# A helical minibinder against a winged helix protein

The starting design is an 82-residue minibinder with four helices, modelled against a winged helix DNA-binding protein from Streptomyces.

Target: MQSTAGLSLSRAKVLQALAARGALHQAQLADALGQAQRSVTQIVEGLQRAGLVTRTGDTEDRRRKTVSLTDKGRTTLAMAEQAGTHALRQLFGSLDPQQTASMEALLARLGTTLAR

Starting binder: MSKLQELVEELSKAEPGSPDAIMKKVLNDASAMILGGISVEEAKEAAYAYVKENAKSEEQYKEWAEAVDDTFDEMKKIFSSQ

Predicted structure:
Amino acid sequence: MQSTAGLSLSRAKVLQALAARGALHQAQLADALGQAQRSVTQIVEGLQRAGLVTRTGDTEDRRRKTVSLTDKGRTTLAMAEQAGTHALRQLFGSLDPQQTASMEALLARLGTTLAR
Amino acid sequence: MSKLQELVEELSKAEPGSPDAIMKKVLNDASAMILGGISVEEAKEAAYAYVKENAKSEEQYKEWAEAVDDTFDEMKKIFSSQ
């Protein structure tokens, strides 16, 4: 499993969803991630044990408890995004002019294609 | 600053859910993997998985996968033989 700044891909997706949308119920997280609710529950429990999220609410239904980022969760996500951005700059900052021109064309097309 | 550097800087600013968010994730993860010593081919496989999760149809996935192929084939030429 690929890790970005100490985060698994699944954990990073949960933190990113919470950062983008604010606090969410676990069912909303499962829908947003396209994953089974049981899988999301396990991810959220792991994140909670790591201090990256909290679950709040009076309901006994774990799917209806609200999941939100802690300060540690926000910092960890920011560090992971900074690490990815740093890697991107480092990798593409080392190209010669011909390599730069070819990657410019390809990345422009990739961006247009993926942005639909 | 080159147009590539401008694109990379604009991409670094992309917000979650923005038009560039998928591209940002693809390239950030691939770059981190490659600099961490993971092959470009393995990074490409992770990119396929990510775009498949986000594509709305098989037709869109095929279009997205072709663009990923083209980009990562060039990255393989540049970074794997260096």

Binder helices 1, 2 and 4 gather around a hydrophobic stretch of the target that includes L88, L91, F92, M103, L107, L110 and L114. Salt bridges flank it, and helix 3 reaches target K13. All structures and effects here come from prediction, and none is measured. Each candidate carries a few binder swaps and is compared with the incumbent, the best design so far.

## The hydrophobic face and its borders

The first candidate combines I22F and M75R. Binder I22 rests on target L114, and M75 on target F92 and M103. In this model, the pair appears to leave the binder far worse at binding. No reliable pose emerges, though burying a charge among nonpolar side chains is a plausible cause.

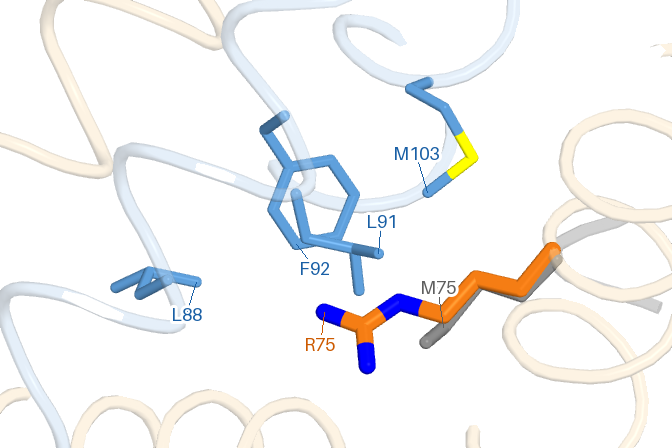
M75R laid onto the earlier pose near target F92 and M103, with the old side chain gray, the new one orange and target residues blue. These views use one predicted model apiece and draw its polar contacts as dashes; the discussion ignores those that don't recur across predictions.

Next come V51Y and W64Y. Binder V51 grazes target L114, while W64 lies against target T113 and L114 and hydrogen-bonds to the T113 backbone. The variant's predicted affinity decreases. Y51 reaches target L110 and L114, but Y64 lacks the hydrogen bond, which may outweigh the added packing.

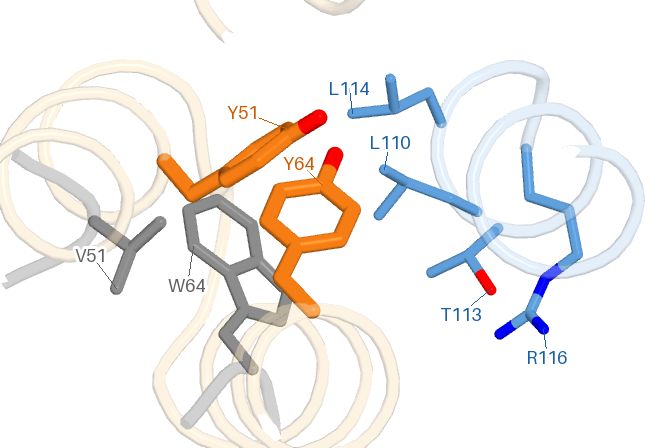
W64Y and V51Y near target L110, T113 and L114.

N28E and T71L alter residues that touch target G84 and L110, respectively. Versus the incumbent, this variant is predicted to be much the weaker binder. E28 gains a hydrogen bond to target T85, but L71 only skims the hydrophobic face, and binder V8 and S12 lose contacts. The larger side chains may disturb the fit.

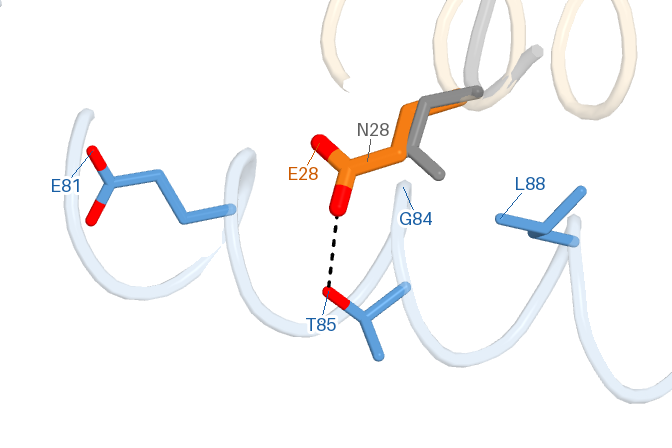
N28E beside target G84 and T85.

A43G changes a residue with no lasting target contact, and E53M one that forms a salt bridge with target K13. With these swaps, modelled affinity rises, and the candidate becomes the incumbent. M53 settles against target A17 and R21, and binder Q5 gains a hydrogen bond to the target R89 backbone. A flexible nonpolar chain may suit the small alanine and the arginine's hydrocarbon stem, although G43 could contribute too.

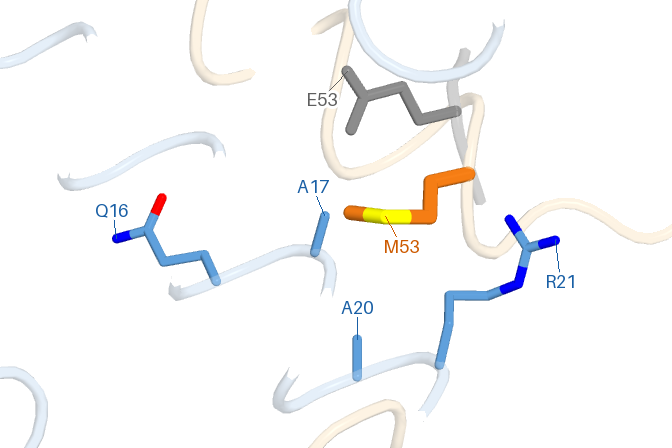
E53M near target A17 and R21, with the old binder laid onto the new pose.

L35W and M75V replace residues lying on target L91 and M103, respectively. In the model, they appear to weaken binding. W35 finds no new partner, and V75 hardly reaches M103, suggesting that valine is too short here.

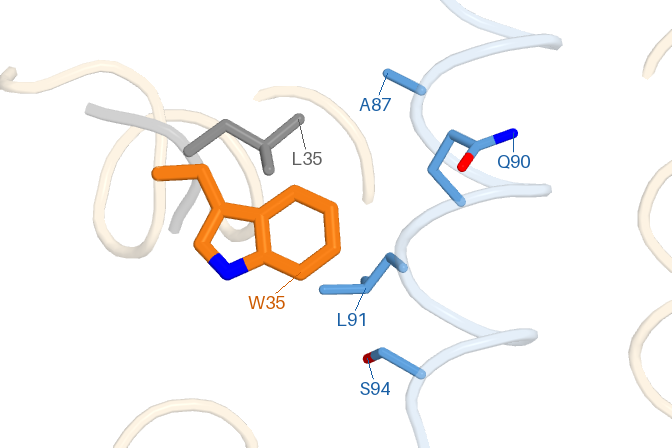
L35W near target A87, Q90 and L91.

## Polar edges and neighboring packing

Q5E alters the residue bonded to the target R89 backbone, and D20E one with no steady contact. The variant's computed affinity drops. Neither glutamate holds on to the target. Glutamine can donate a hydrogen bond to a backbone carbonyl and glutamate normally cannot, which may explain the loss.

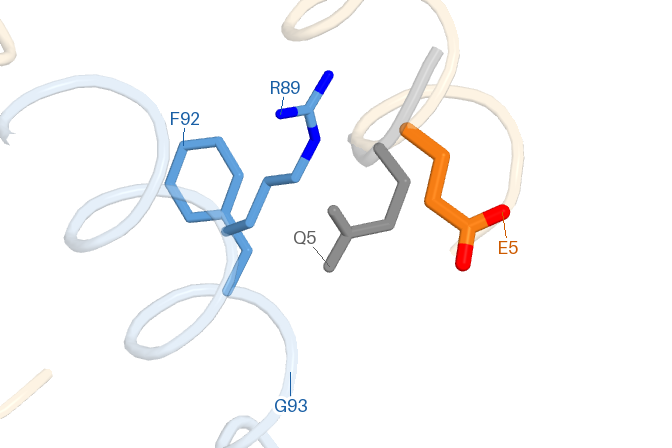
Q5E near target R89, F92 and G93.

M53F and E74R change residues that meet target A17 and R21, and target L106, respectively. Against the incumbent, this variant is predicted to bind far more weakly. Its pose is too uncertain to read. A rigid ring might crowd the site at 53, or R74 might repel target R109.

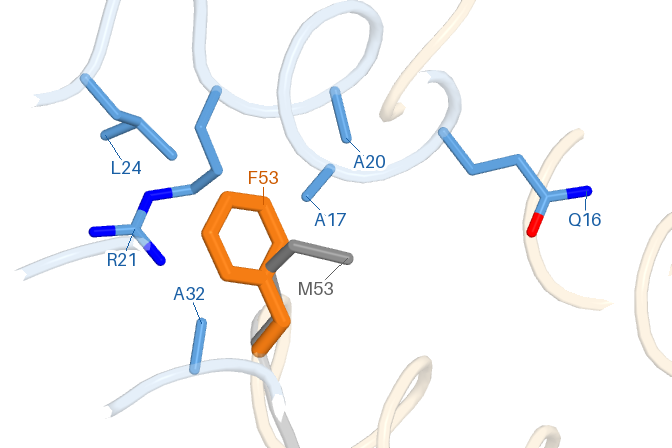
M53F laid onto the earlier pose near target A17, R21 and A32.

Consider E9W with E63I. Binder E9 pairs with target R89, and E63 leans on target T113. With these swaps, predicted affinity falls. W9 makes no stable contact, and I63 only brushes target T113 and R116. Acidic side chains probably suit these arginine-bearing edges better.

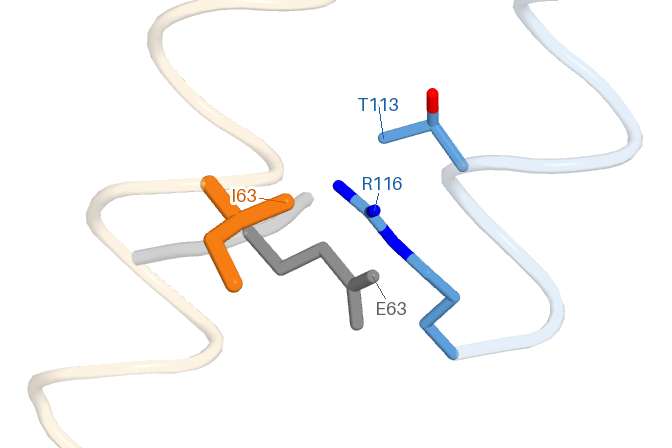
E63I near target T113 and R116.

Of the residues changed by D20K, I22V and D29L, only I22 has a steady partner, target L114. In this model, the trio appears to leave the binder worse at binding. V22 keeps that partner, K20 has none and L29 grazes target L9. The contacts offer no clear explanation.

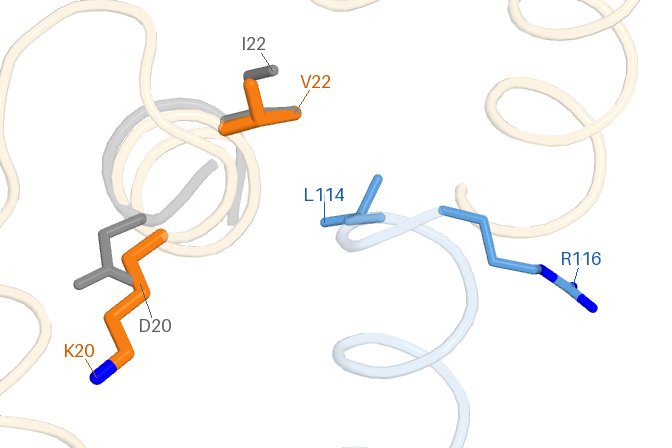
I22V and D20K near target L114 and R116.

S12K, D20E and M23L follow. Binder S12 skims target T85, D20 has no regular partner, and M23 lies across target L107, L110 and L114. The variant's predicted affinity decreases sharply. K12 rests on T85, L23 misses L107, and the pose shifts. Branched leucine may fit less well than methionine, but the effects cannot be separated.

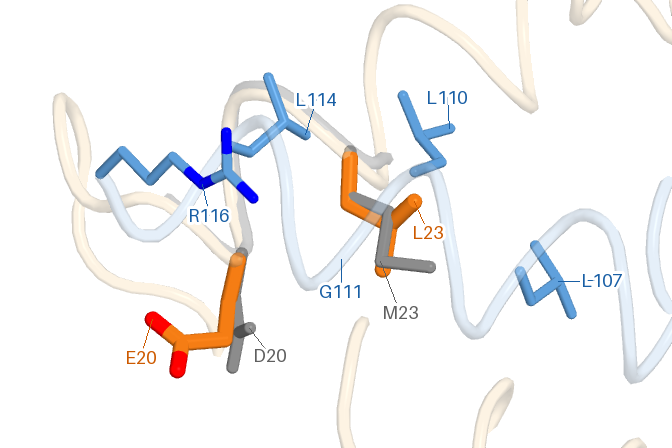
M23L and D20E near target L107, L110, L114 and R116.

## Around target K13 and T85

G37E changes a loop residue that brushes target M1, and Y50T a ring lying on target Q16 and A20. Versus the incumbent, this variant is predicted to be the stronger binder, and it takes over. E37 has no steady contact, but T50 hydrogen-bonds to target K13, and binder K24 now engages target T85 and L88. A small hydroxyl-bearing residue may suit the lysine, though neither swap is tested alone.

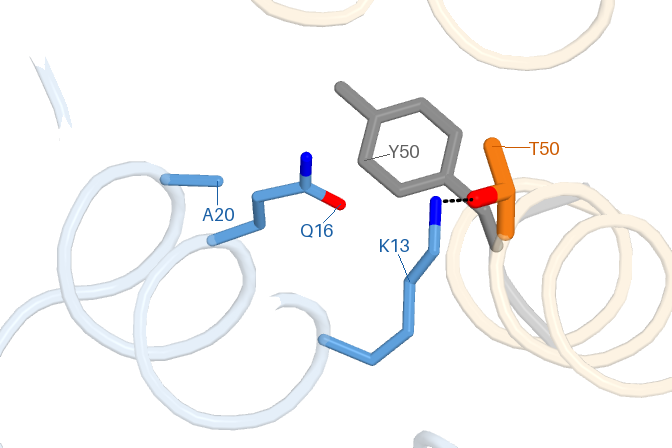
Y50T near target K13, Q16 and A20.

P16K, K24Y and L35K arrive together. Binder P16 has no steady contact, K24 bonds to target T85 and lies on L88, and L35 touches target L91. With these swaps, modelled affinity stays about where it was, and the incumbent remains. Y24 preserves lysine's contacts and adds a bond to the target E81 backbone, K35 moves to target A87, and K16 grazes target A19. Tyrosine seems able to supply lysine's mix of nonpolar body and polar tip.

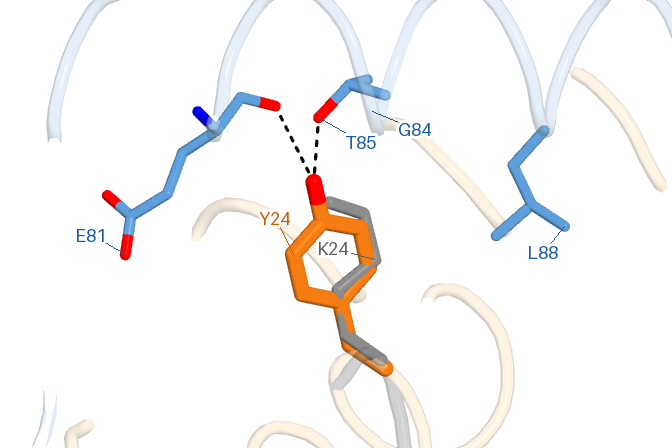
K24Y near target E81, T85 and L88.

V26I and V40E both change residues without a steady target contact. In the model, they appear to weaken binding greatly. I26 skims target L110 and L114, E40 finds no partner, and binder K24 and K52 lose packing. The new charge might unsettle the binder's own fold, but the contacts do not establish this.

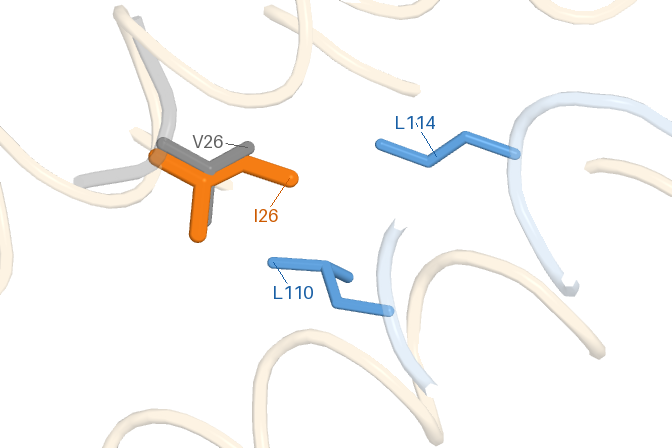
V26I near target L110 and L114.

## The target's 32–35 segment and the helical face

In the candidate with M23E, K52Y and E74K, the old residues touch target L110, target L33 and G34, and target L106, respectively. The variant's computed affinity decreases. Y52 adds target A32, but E23 puts a charge against target L110 and L114. K74 sits near the like charge of target R109, whose salt bridge to binder D70 disappears. Either charge could be costly.

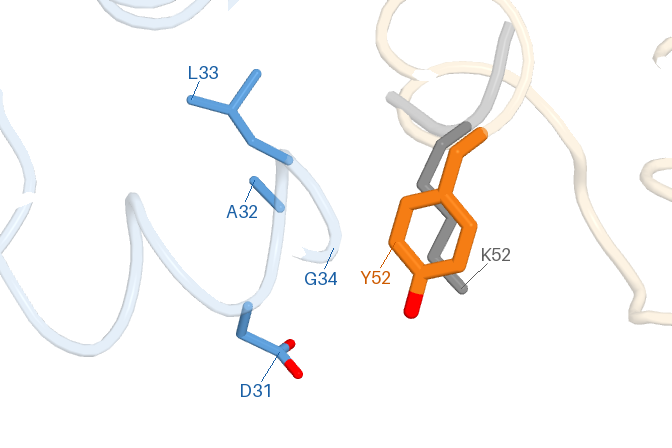
K52Y near target A32, L33 and G34.

Q5E returns with M53A. Binder Q5 bonds to the target R89 backbone, while M53 lies on target A17 and A32 and makes backbone hydrogen bonds with R21 and A32. Against the incumbent, the variant is predicted to be far weaker. Both positions lose their contacts. The drop is larger than in the earlier Q5E candidate, suggesting that methionine's reach matters, although the backgrounds differ.

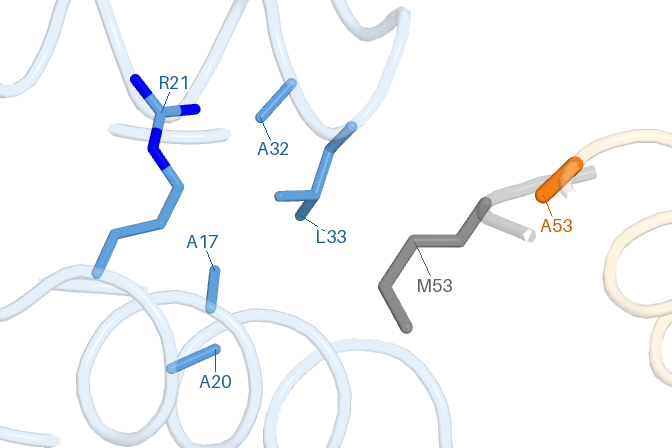
M53A near target A17, R21 and A32.

Now take L4I, K25Y and Q60A. Binder L4 nestles among target F92, T100, M103 and E104, K25 touches target Q16, and Q60 bonds to the target R116 backbone. With these swaps, predicted affinity is roughly unchanged, so they are not kept. I4 trades T100 for L107, Y25 adds a bond to target E81, and A60 loses contact. Gains and losses may cancel.

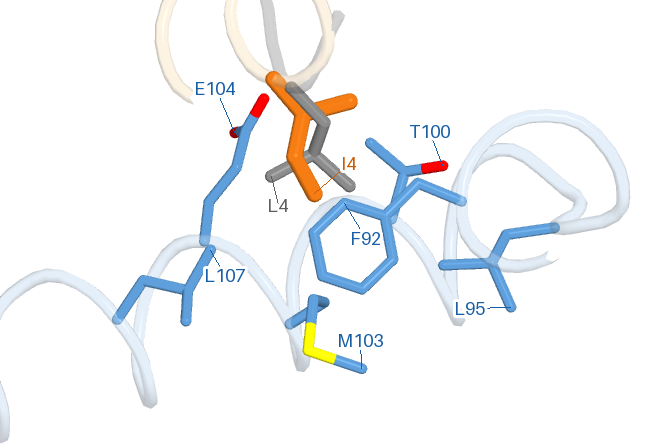
L4I near target F92, M103, E104 and L107.

D29M alters a residue now paired with target K13, and F79I a ring against target L91, L95 and M103. In this model, they appear to leave the binder far worse at binding. M29 touches target L9, but the salt bridge is gone. I79 bonds through backbone to target Q99 yet keeps only L91 of its packing partners. Lost charge pairing and thinner packing may both count.

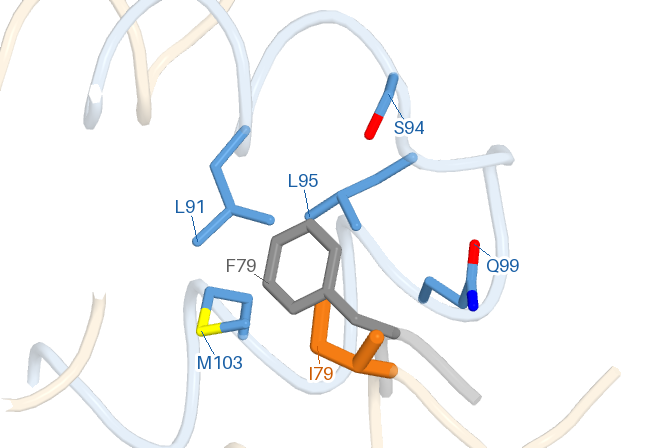
F79I near target L91, L95, Q99 and M103.

D20E and K24Y recur, now together. Binder D20 lacks a steady partner, and K24 engages target T85 and L88. The variant's predicted affinity is essentially maintained, and the incumbent stays. E20 remains unengaged, while Y24 keeps those contacts and bonds to the target backbone at E81 and T85. Both swaps seem tolerated, which points to D20E's partners in the earlier losses.

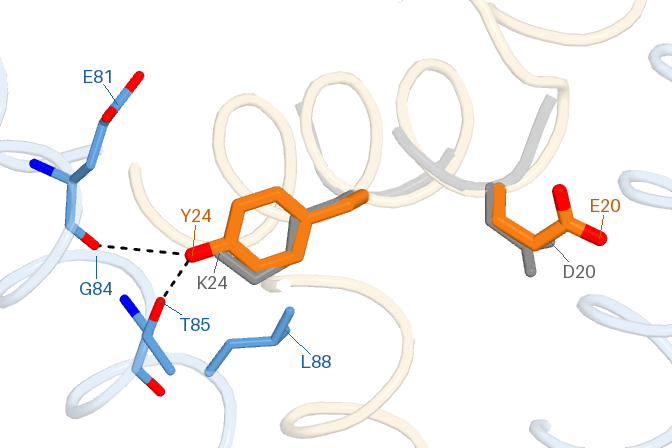
K24Y and D20E, with target E81, T85 and L88.

V26I, I38V and E45K all change residues with no lasting target contact. Versus the incumbent, this variant is predicted to be the stronger binder, and it is carried forward. I26 meets target L114, V38 meets target L9, and K45 lies along target Q35. The wider contact surface may explain the gain. It also makes V40E the likelier cause of the earlier loss with V26I.

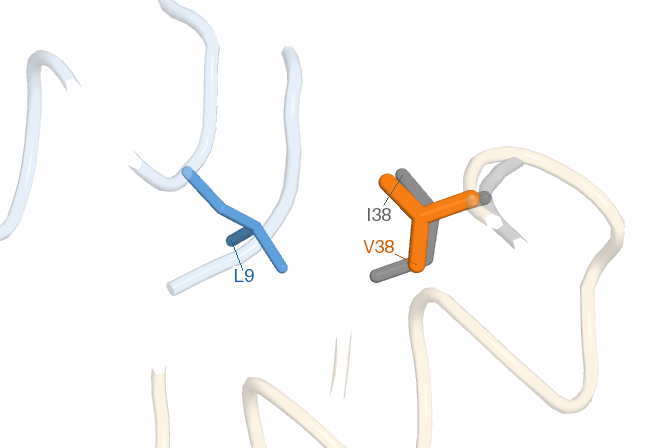
I38V beside target L9.

## What the target wants

The best design overall carries V26I, G37E, I38V, A43G, E45K, Y50T and E53M. Its modelled interface is confident, and it is predicted to bind far better than the start.

Final binder: MSKLQELVEELSKAEPGSPDAIMKKILNDASAMILGEVSVEEGKKAAYATVKMNAKSEEQYKEWAEAVDDTFDEMKKIFSSQ

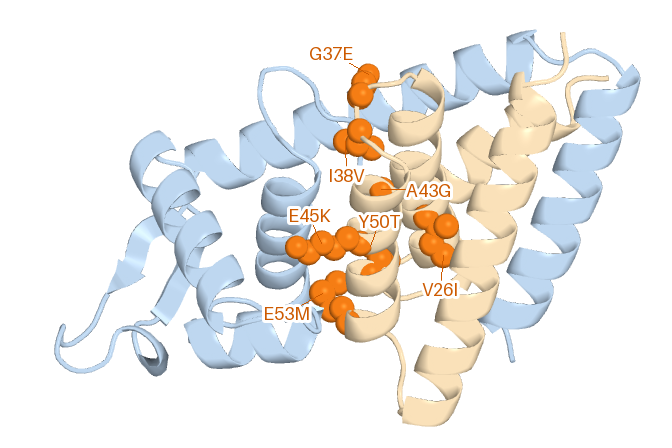
The final complex, with the target pale blue, the binder pale orange and side chains that differ from the start as orange spheres.

Because swaps come in groups, preferences at single positions are inferences. The predictions favor nonpolar coverage of the target's hydrophobic face: leucine or isoleucine at binder position 4, I22 and I26 against target L114, and the reach of M23, M75 and F79. Binder W64 adds both packing and a backbone hydrogen bond.

Around that face, they favor a donor such as glutamine at binder position 5, lysine or tyrosine at 24, and acids at 9, 29, 63 and 70, facing target R89, K13, R116 and R109. Helix 3 does best with a small polar residue at 50 and methionine at 53, near target K13, A17 and A32.

The predictions argue against charges at binder positions 23 and 75, positive charge at 74, glutamate at 5 or 40, and smaller side chains at 53, 64, 75 and 79.